User: What is the target?

Reply: It is CutA, a periplasmic divalent cation tolerance protein from Streptomyces lividans.

User: Here are the sequences, the binder being an antibody Fv.
Target: MDHEIVIAQTTSDDEEQAKSLARGAVESKLAAGVHIDAPITAFYWWQGKVEAAQEWRISYMTSSDRLPALEAWLHERHPYDVPQWVTLPVTGGSEAYLSWVVDETRPQ
Starting design: VH: QVQLVESGGGVVQPGRSLRLSCAASGFPVSKYAMHWVRQAPGKGLEWVALIRRDPNYKYYSDSVKGRFTISRDNSKNTLYLQLKSLRPDDTAVYYCVGAESKRYTSMFKHWGQGTLVTVSS VL: DIQMTQSPSSLSASIGDRVTITCRASRHIKNRLNWYQHKPGRAPKLLIYEASKLEAGVPSRFSGSGSGTDFTFTISSLQPEDFATYYCQQGYGIRSAFGGGTKVDIK

The two are predicted to dock like this:
Amino acid sequence: MDHEIVIAQTTSDDEEQAKSLARGAVESKLAAGVHIDAPITAFYWWQGKVEAAQEWRISYMTSSDRLPALEAWLHERHPYDVPQWVTLPVTGGSEAYLSWVVDETRPQ
Amino acid sequence: QVQLVESGGGVVQPGRSLRLSCAASGFPVSKYAMHWVRQAPGKGLEWVALIRRDPNYKYYSDSVKGRFTISRDNSKNTLYLQLKSLRPDDTAVYYCVGAESKRYTSMFKHWGQGTLVTVSS
Amino acid sequence: DIQMTQSPSSLSASIGDRVTITCRASRHIKNRLNWYQHKPGRAPKLLIYEASKLEAGVPSRFSGSGSGTDFTFTISSLQPEDFATYYCQQGYGIRSAFGGGTKVDIK
Repeated sequence: MDHEIVIAQTTSDDEEQAKSLARGAVESKLAAGVHIDAPITAFYWWQGKVEAAQEWRISYMTSSDRLPALEAWLHERHPYDVPQWVTLPVTGGSEAYLSWVVDETRPQ
Repeated sequence: QVQLVESGGGVVQPGRSLRLSCAASGFPVSKYAMHWVRQAPGKGLEWVALIRRDPNYKYYSDSVKGRFTISRDNSKNTLYLQLKSLRPDDTAVYYCVGAESKRYTSMFKHWGQGTLVTVSS
Repeated sequence: DIQMTQSPSSLSASIGDRVTITCRASRHIKNRLNWYQHKPGRAPKLLIYEASKLEAGVPSRFSGSGSGTDFTFTISSLQPEDFATYYCQQGYGIRSAFGGGTKVDIK
């Protein structure tokens, strides 16, 4: 059983939605902790144009076995047509912290 | 420039099935969130279904969940709504709708003229 | 799901009148509220998006305001072509919802 630690990231253009997407993931044991960054400016192509938007980045600290559930949970609640979803491997950390992440992300 | 044309409506008996089509031009259905919206006679507009740009994500109103299926065929630039186990209260004009904003999958900018489905015994 | 309560359900008005329609969301939707015009035999038409922004080609007599849960749509001076049914619609959640509509009839 592999319990590798990953950071999953999405964004929202609504701070209250970002807070809801963060709190809900912790409450559901889909993430051990979640960070919402100060607003960022995003530039991207959308339907033939370069768009600019202010967004809040949401970073989920979770275990690899919970990623499919977190992704599904997010897509049921995230209103974007194409929400950002990327994952970053955690290549190391303190044993106590990584253990805590695993413990806090066990299915209820 | 954008044109959405629905077809496949008609008169059917309760319990039967229909498939509605929406042919798009000037608008690639694969690149946009697509919706169906209906209006029963004498009633208001009712959102029915959404398919996202990623077609693995499909959503339905409670009134049709389990009975209707939204889909699309990118090679034909066509959106579909499969209507099963039809009831008299599914009688409505059905509109094909395209959204144009990343954030506003529910900002209904492009509409077809609608196709009528009548479910009667 | 987010429910939208629209009032009035109908009204009668004369050309030149100011018309006001309200819409209330069952929970906070920020500014994610749109207004549509629907005439019989035609497709609905987007008039206002993000509570207050006018869609291209829409006359300036149409306006919208509000945020959070309470929203208002106004026609400042009703014209003959404005007799129609008007709908609010929330675009905050994935599963959208319309208000019940307001039929604007000639008095």
Where is the site?

Reply: It spans the target's acidic D13 and D14, strand residues around Y44 and E55, and H75 through V82. Numbering is sequential along each chain, and residues without a chain label are the target's. All structures and effects here come from computation, not measurement.

User: What do heavy-chain E100->D and R103->F do? In CDR-H3, the glutamate grazes Q47, while the arginine pairs with E55 and touches Y80.

Reply: Computed binding goes up, making this mutant the working design. The aspartate hydrogen-bonds to Q47. The phenylalanine nestles among D13, Y44, A53, E55 and Y80, its backbone bonding to D81's. A ring probably suits this partly aromatic patch, though either substitution could contribute.

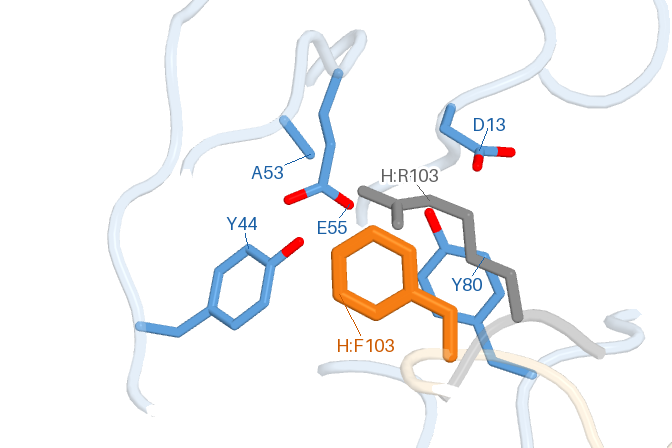
Heavy-chain R103->F with target D13, Y44, A53, E55 and Y80; the old side chain is gray, the new orange and the target blue. The close-ups each come from a single predicted structure, whose polar contacts are dashed; the text goes by what most predictions agree on, which may be fewer bonds.

User: And heavy-chain R52->K, Y104->R and T105->P? All touch the P79–D81 loop; the arginine bonds to the H78 and Y80 backbones, the tyrosine to D13.

Reply: The modelled interface improves, so all three carry forward. Lysine and proline keep their predecessors' contacts. The new arginine forms a salt bridge with D13 and bonds to Q17, plausibly suiting this acidic edge.

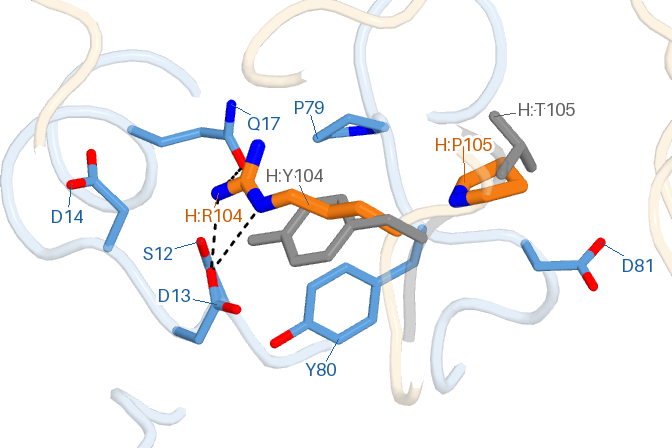
Heavy-chain Y104->R and T105->P with target D13, Q17 and P79–D81.

User: What about heavy-chain A33->K with light-chain R32->Y? The CDR-H1 alanine skims D81; the CDR-L1 arginine pairs with D13.

Reply: This is predicted to be very damaging. Lysine meets D81 and tyrosine hydrogen-bonds to D13, but heavy-chain F103 and P105 lose their D81 contacts. The longer lysine may crowd that spot.

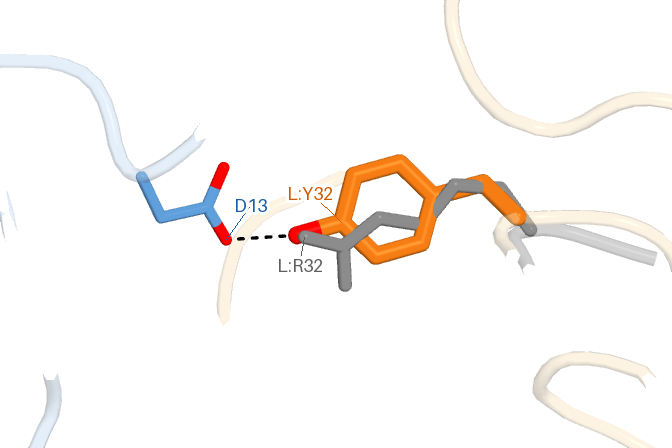
Light-chain R32->Y with target D13.

User: How about heavy-chain K102->P, F103->H and M107->R? The lysine touches W46 and pairs with E51, the phenylalanine fills its patch, and the methionine has no steady contact.

Reply: Computed binding goes down sharply. Proline gains a backbone bond to D81 but cannot pair with E51, histidine retains only Y44 and Y80, and arginine just brushes W46. The lost charge and reduced packing may both matter.

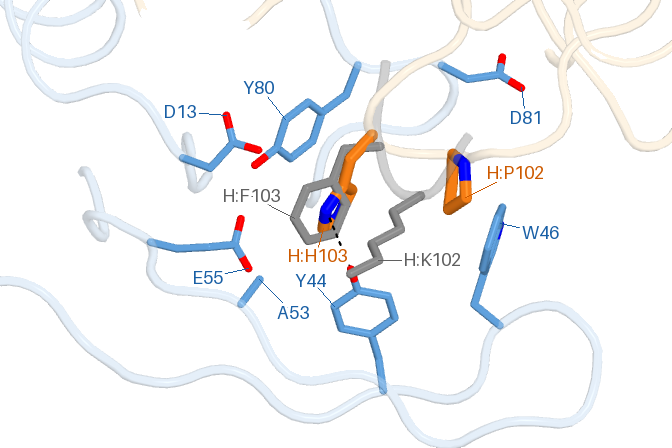
Heavy-chain F103->H and K102->P with target Y44, W46, Y80 and D81.

User: And heavy-chain R53->Y with R104->N? The former, in CDR-H2, pairs with D81 and touches V82; the latter holds D13 and Q17.

Reply: They are expected to reduce affinity. Tyrosine still touches V82, but asparagine finds no stable partner. Losing the salt bridges to these aspartates is the likely cost.

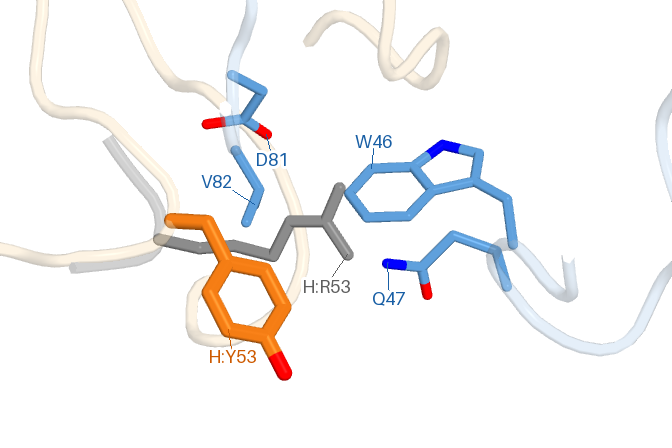
Heavy-chain R53->Y with target W46, Q47, D81 and V82.

User: What of light-chain G93->D and R95->K in CDR-L3? The glycine grazes P79; the arginine has no lasting contact.

Reply: They are predicted to be harmless, without gain, so the working design stands. Neither new residue engages the target, suggesting peripheral positions.

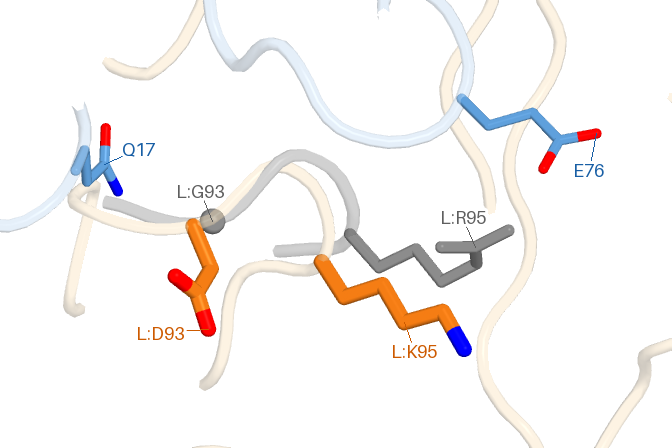
Light-chain G93->D and R95->K with target Q17 and E76.

User: And heavy-chain K52->N with R53->S? The lysine bonds to the H78 and Y80 backbones, the arginine to D81.

Reply: The modelled interface deteriorates badly. Both replacements hydrogen-bond to D81, but the lysine's bonds and the arginine's salt bridge vanish. Short, neutral side chains probably lack the reach and charge this loop favors.

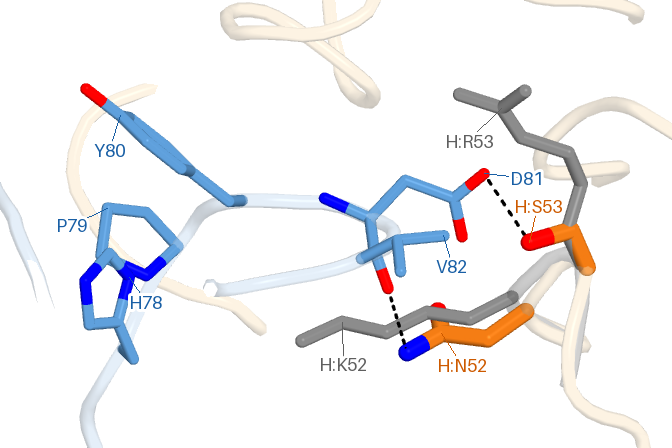
Heavy-chain K52->N and R53->S with target H78–V82.

User: What happens with heavy-chain A33->T and D100->N? The alanine lies at D81's edge; the aspartate bonds to Q47.

Reply: A large drop in affinity is expected. Threonine bonds to D81 and asparagine keeps Q47, yet heavy-chain K52 loses D81 and heavy-chain K102 loses E51. Added bulk or the missing charge may shift neighboring loops.

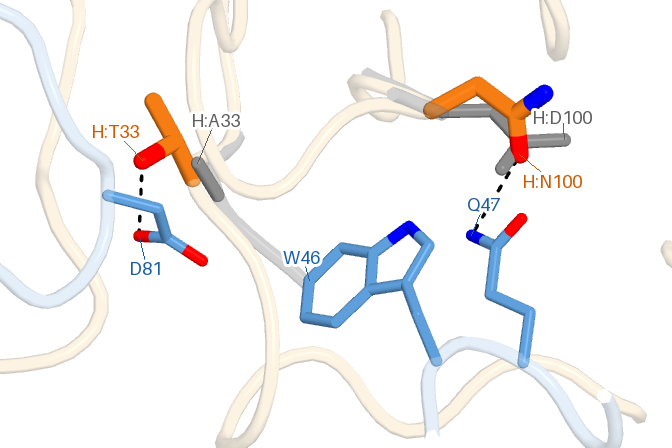
Heavy-chain D100->N and A33->T with target W46, Q47 and D81.

User: And heavy-chain S101->G with light-chain K30->N? The serine brushes W46, the lysine D13 and D14.

Reply: This mutant is predicted to be advantageous and becomes the working design. Glycine still just brushes W46. Asparagine hydrogen-bonds to D14, as now does light-chain H28, while light-chain Y92 reaches Q17's backbone. This polar network may explain the gain, though glycine's flexibility could contribute.

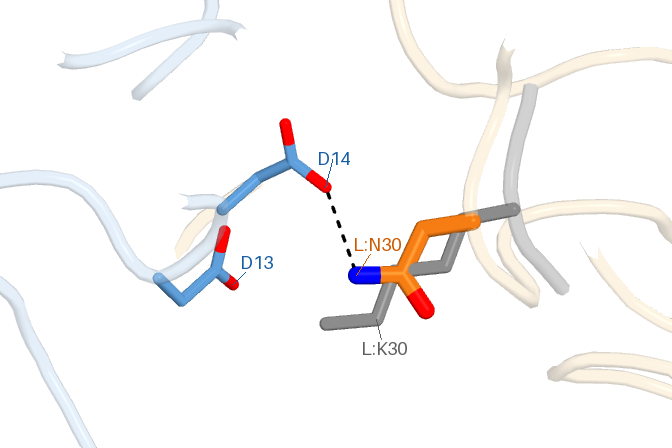
Light-chain K30->N with target D13 and D14.

User: What about heavy-chain R53->Y with light-chain N30->Q? The arginine pairs with D81; the asparagine bonds to D14.

Reply: Computed binding goes down steeply. Tyrosine forfeits the salt bridge, and the longer glutamine bonds to D13's backbone instead. As with the earlier tyrosine and serine, CDR-H3 loses bonds to Q47, E51 and D81, suggesting the arginine helps seat it.

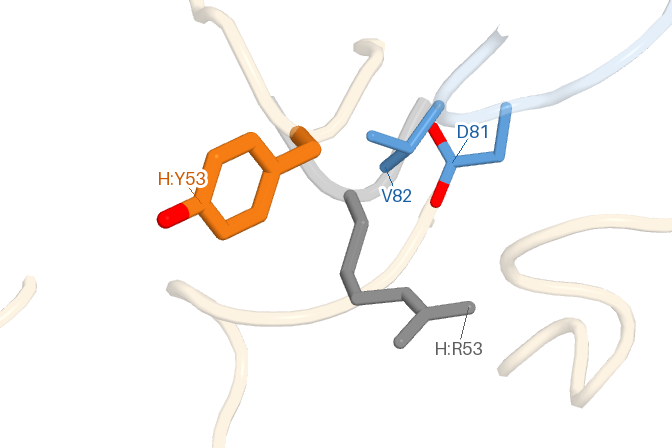
Heavy-chain R53->Y with target D81 and V82.

User: And heavy-chain K52->L with P105->G? Both touch D81, and the lysine bonds to H78 and Y80.

Reply: The pair is predicted to be very harmful. The complex is too uncertain to read contacts from. Leucine's side chain cannot donate hydrogen bonds and glycine may loosen CDR-H3, but these explanations are conjecture.

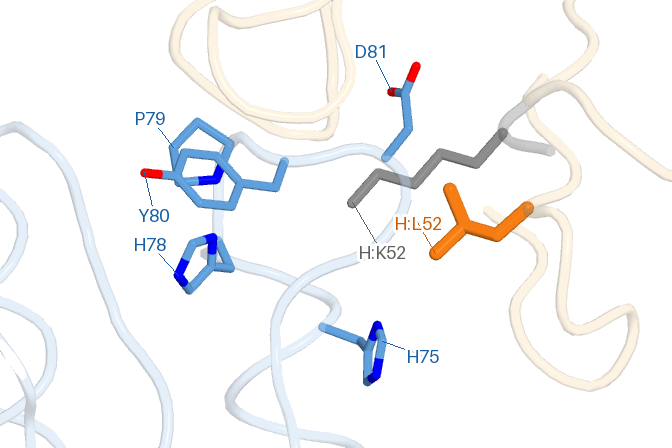
Heavy-chain K52->L with target H75 and H78–D81.

User: How about heavy-chain Y57->H with light-chain R32->I? The CDR-H2 tyrosine rests against and bonds to H75; the arginine pairs with D13.

Reply: Computed binding holds about level, and the working design stays. Histidine still touches H75, while isoleucine loses D13. That salt bridge seems dispensable, casting more suspicion on heavy-chain A33->K earlier.

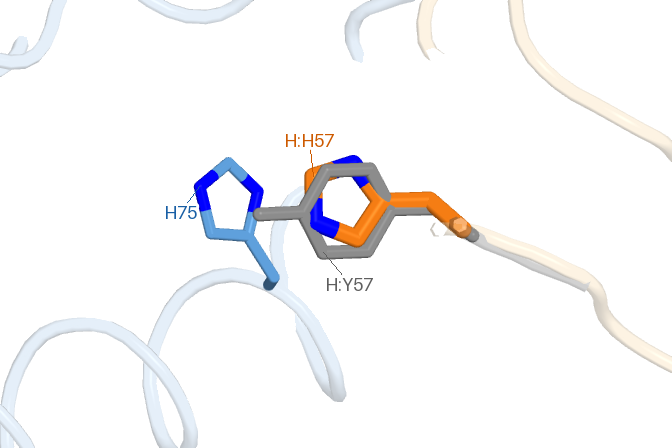
Heavy-chain Y57->H with target H75.

User: And heavy-chain F103->L with light-chain G93->Y? The phenylalanine sits between Y44 and Y80; the glycine skims P79.

Reply: The modelled interface deteriorates greatly. Leucine keeps D13, Y44 and Y80 but loses A53, E55 and the D81 backbone bond, and tyrosine makes no steady contact. Leucine probably underfills the patch, though the tyrosine's bulk could also hurt.

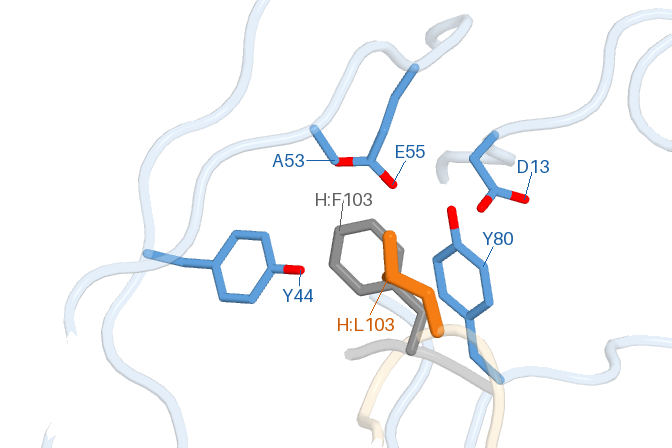
Heavy-chain F103->L with target D13, Y44, A53, E55 and Y80.

User: What do heavy-chain R104->Y and P105->T do? The arginine holds D13, Q17 and Y80; the proline touches D81.

Reply: Restoring these starting residues is expected to reduce affinity. Tyrosine bonds to D13 without a charge, and threonine adds a backbone bond to P79. Arginine's charge, proline's rigidity or both apparently serve better.

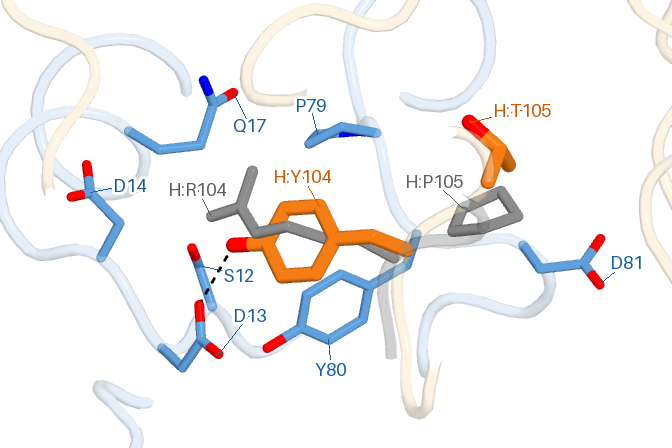
Heavy-chain R104->Y and P105->T with target D13, Q17 and P79–D81.

User: And heavy-chain Y57->F with light-chain G93->D? The tyrosine bonds to H75; the glycine grazes P79.

Reply: These are predicted to be tolerated, with no gain to carry forward. Phenylalanine still lies against H75, so the hydroxyl looks optional. Aspartate only brushes Q17 and P79.

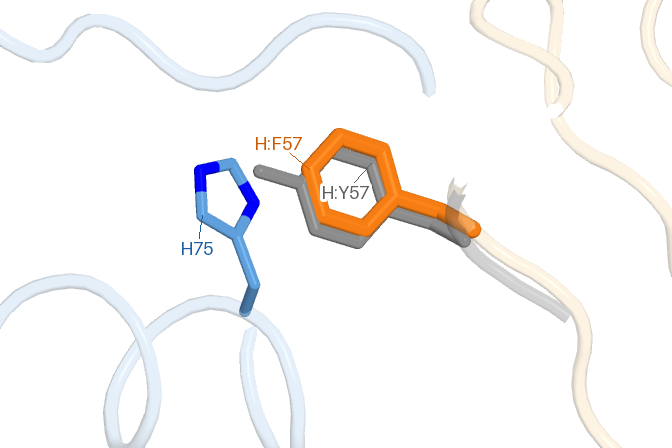
Heavy-chain Y57->F with target H75.

User: What about heavy-chain A33->I, Y57->L and Y59->S? The alanine skims D81; both tyrosines bond to H75.

Reply: Computed binding goes down markedly. Isoleucine presses against D81, leucine touches H75, and serine loses contact. Heavy-chain K52 lets go of D81, again suggesting crowding, although the missing tyrosines may matter too.

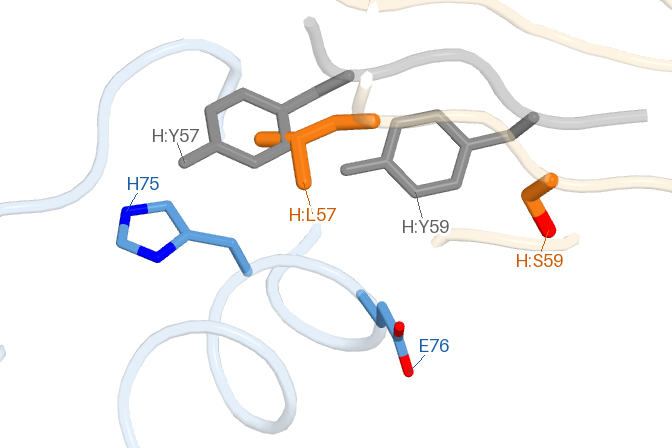
Heavy-chain Y57->L and Y59->S with target H75 and E76.

User: Which design is best overall?

Reply: The working design, with heavy-chain R52->K, E100->D, S101->G, R103->F, Y104->R and T105->P, plus light-chain K30->N. Its interface is confidently modelled, and its predicted binding far exceeds the start's.
Final design: VH: QVQLVESGGGVVQPGRSLRLSCAASGFPVSKYAMHWVRQAPGKGLEWVALIKRDPNYKYYSDSVKGRFTISRDNSKNTLYLQLKSLRPDDTAVYYCVGADGKFRPSMFKHWGQGTLVTVSS VL: DIQMTQSPSSLSASIGDRVTITCRASRHINNRLNWYQHKPGRAPKLLIYEASKLEAGVPSRFSGSGSGTDFTFTISSLQPEDFATYYCQQGYGIRSAFGGGTKVDIK

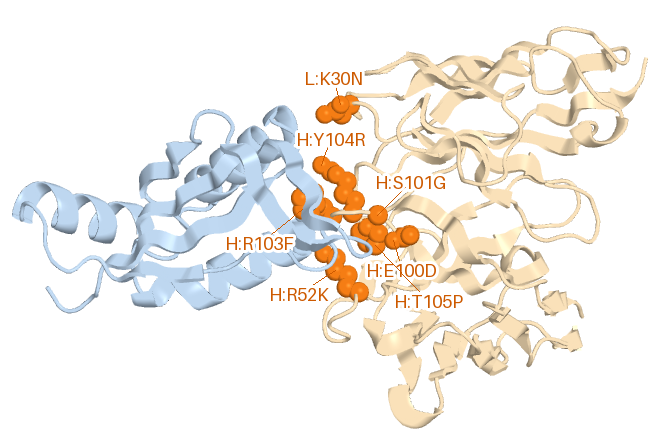
The whole final complex, target pale blue and binder pale orange, with side chains that differ from the start as orange spheres.

User: What does this target want from a binder?

Reply: The predictions favor long, positive side chains at heavy-chain 52 for the H78 and Y80 backbones, 53 for D81, 102 for E51 and 104 for D13. In the heavy chain they also favor phenylalanine at 103 against Y44 and Y80, aspartate at 100 for Q47 and proline at 105. Light-chain asparagine at 30 suits D14. Heavy-chain 57 accepts different rings, and light-chain 32, 93 and 95 allow some change.

Since substitutions come in groups, individual roles remain inferences. The predictions argue against enlarging heavy-chain A33, neutralizing those positive residues, or shrinking heavy-chain F103.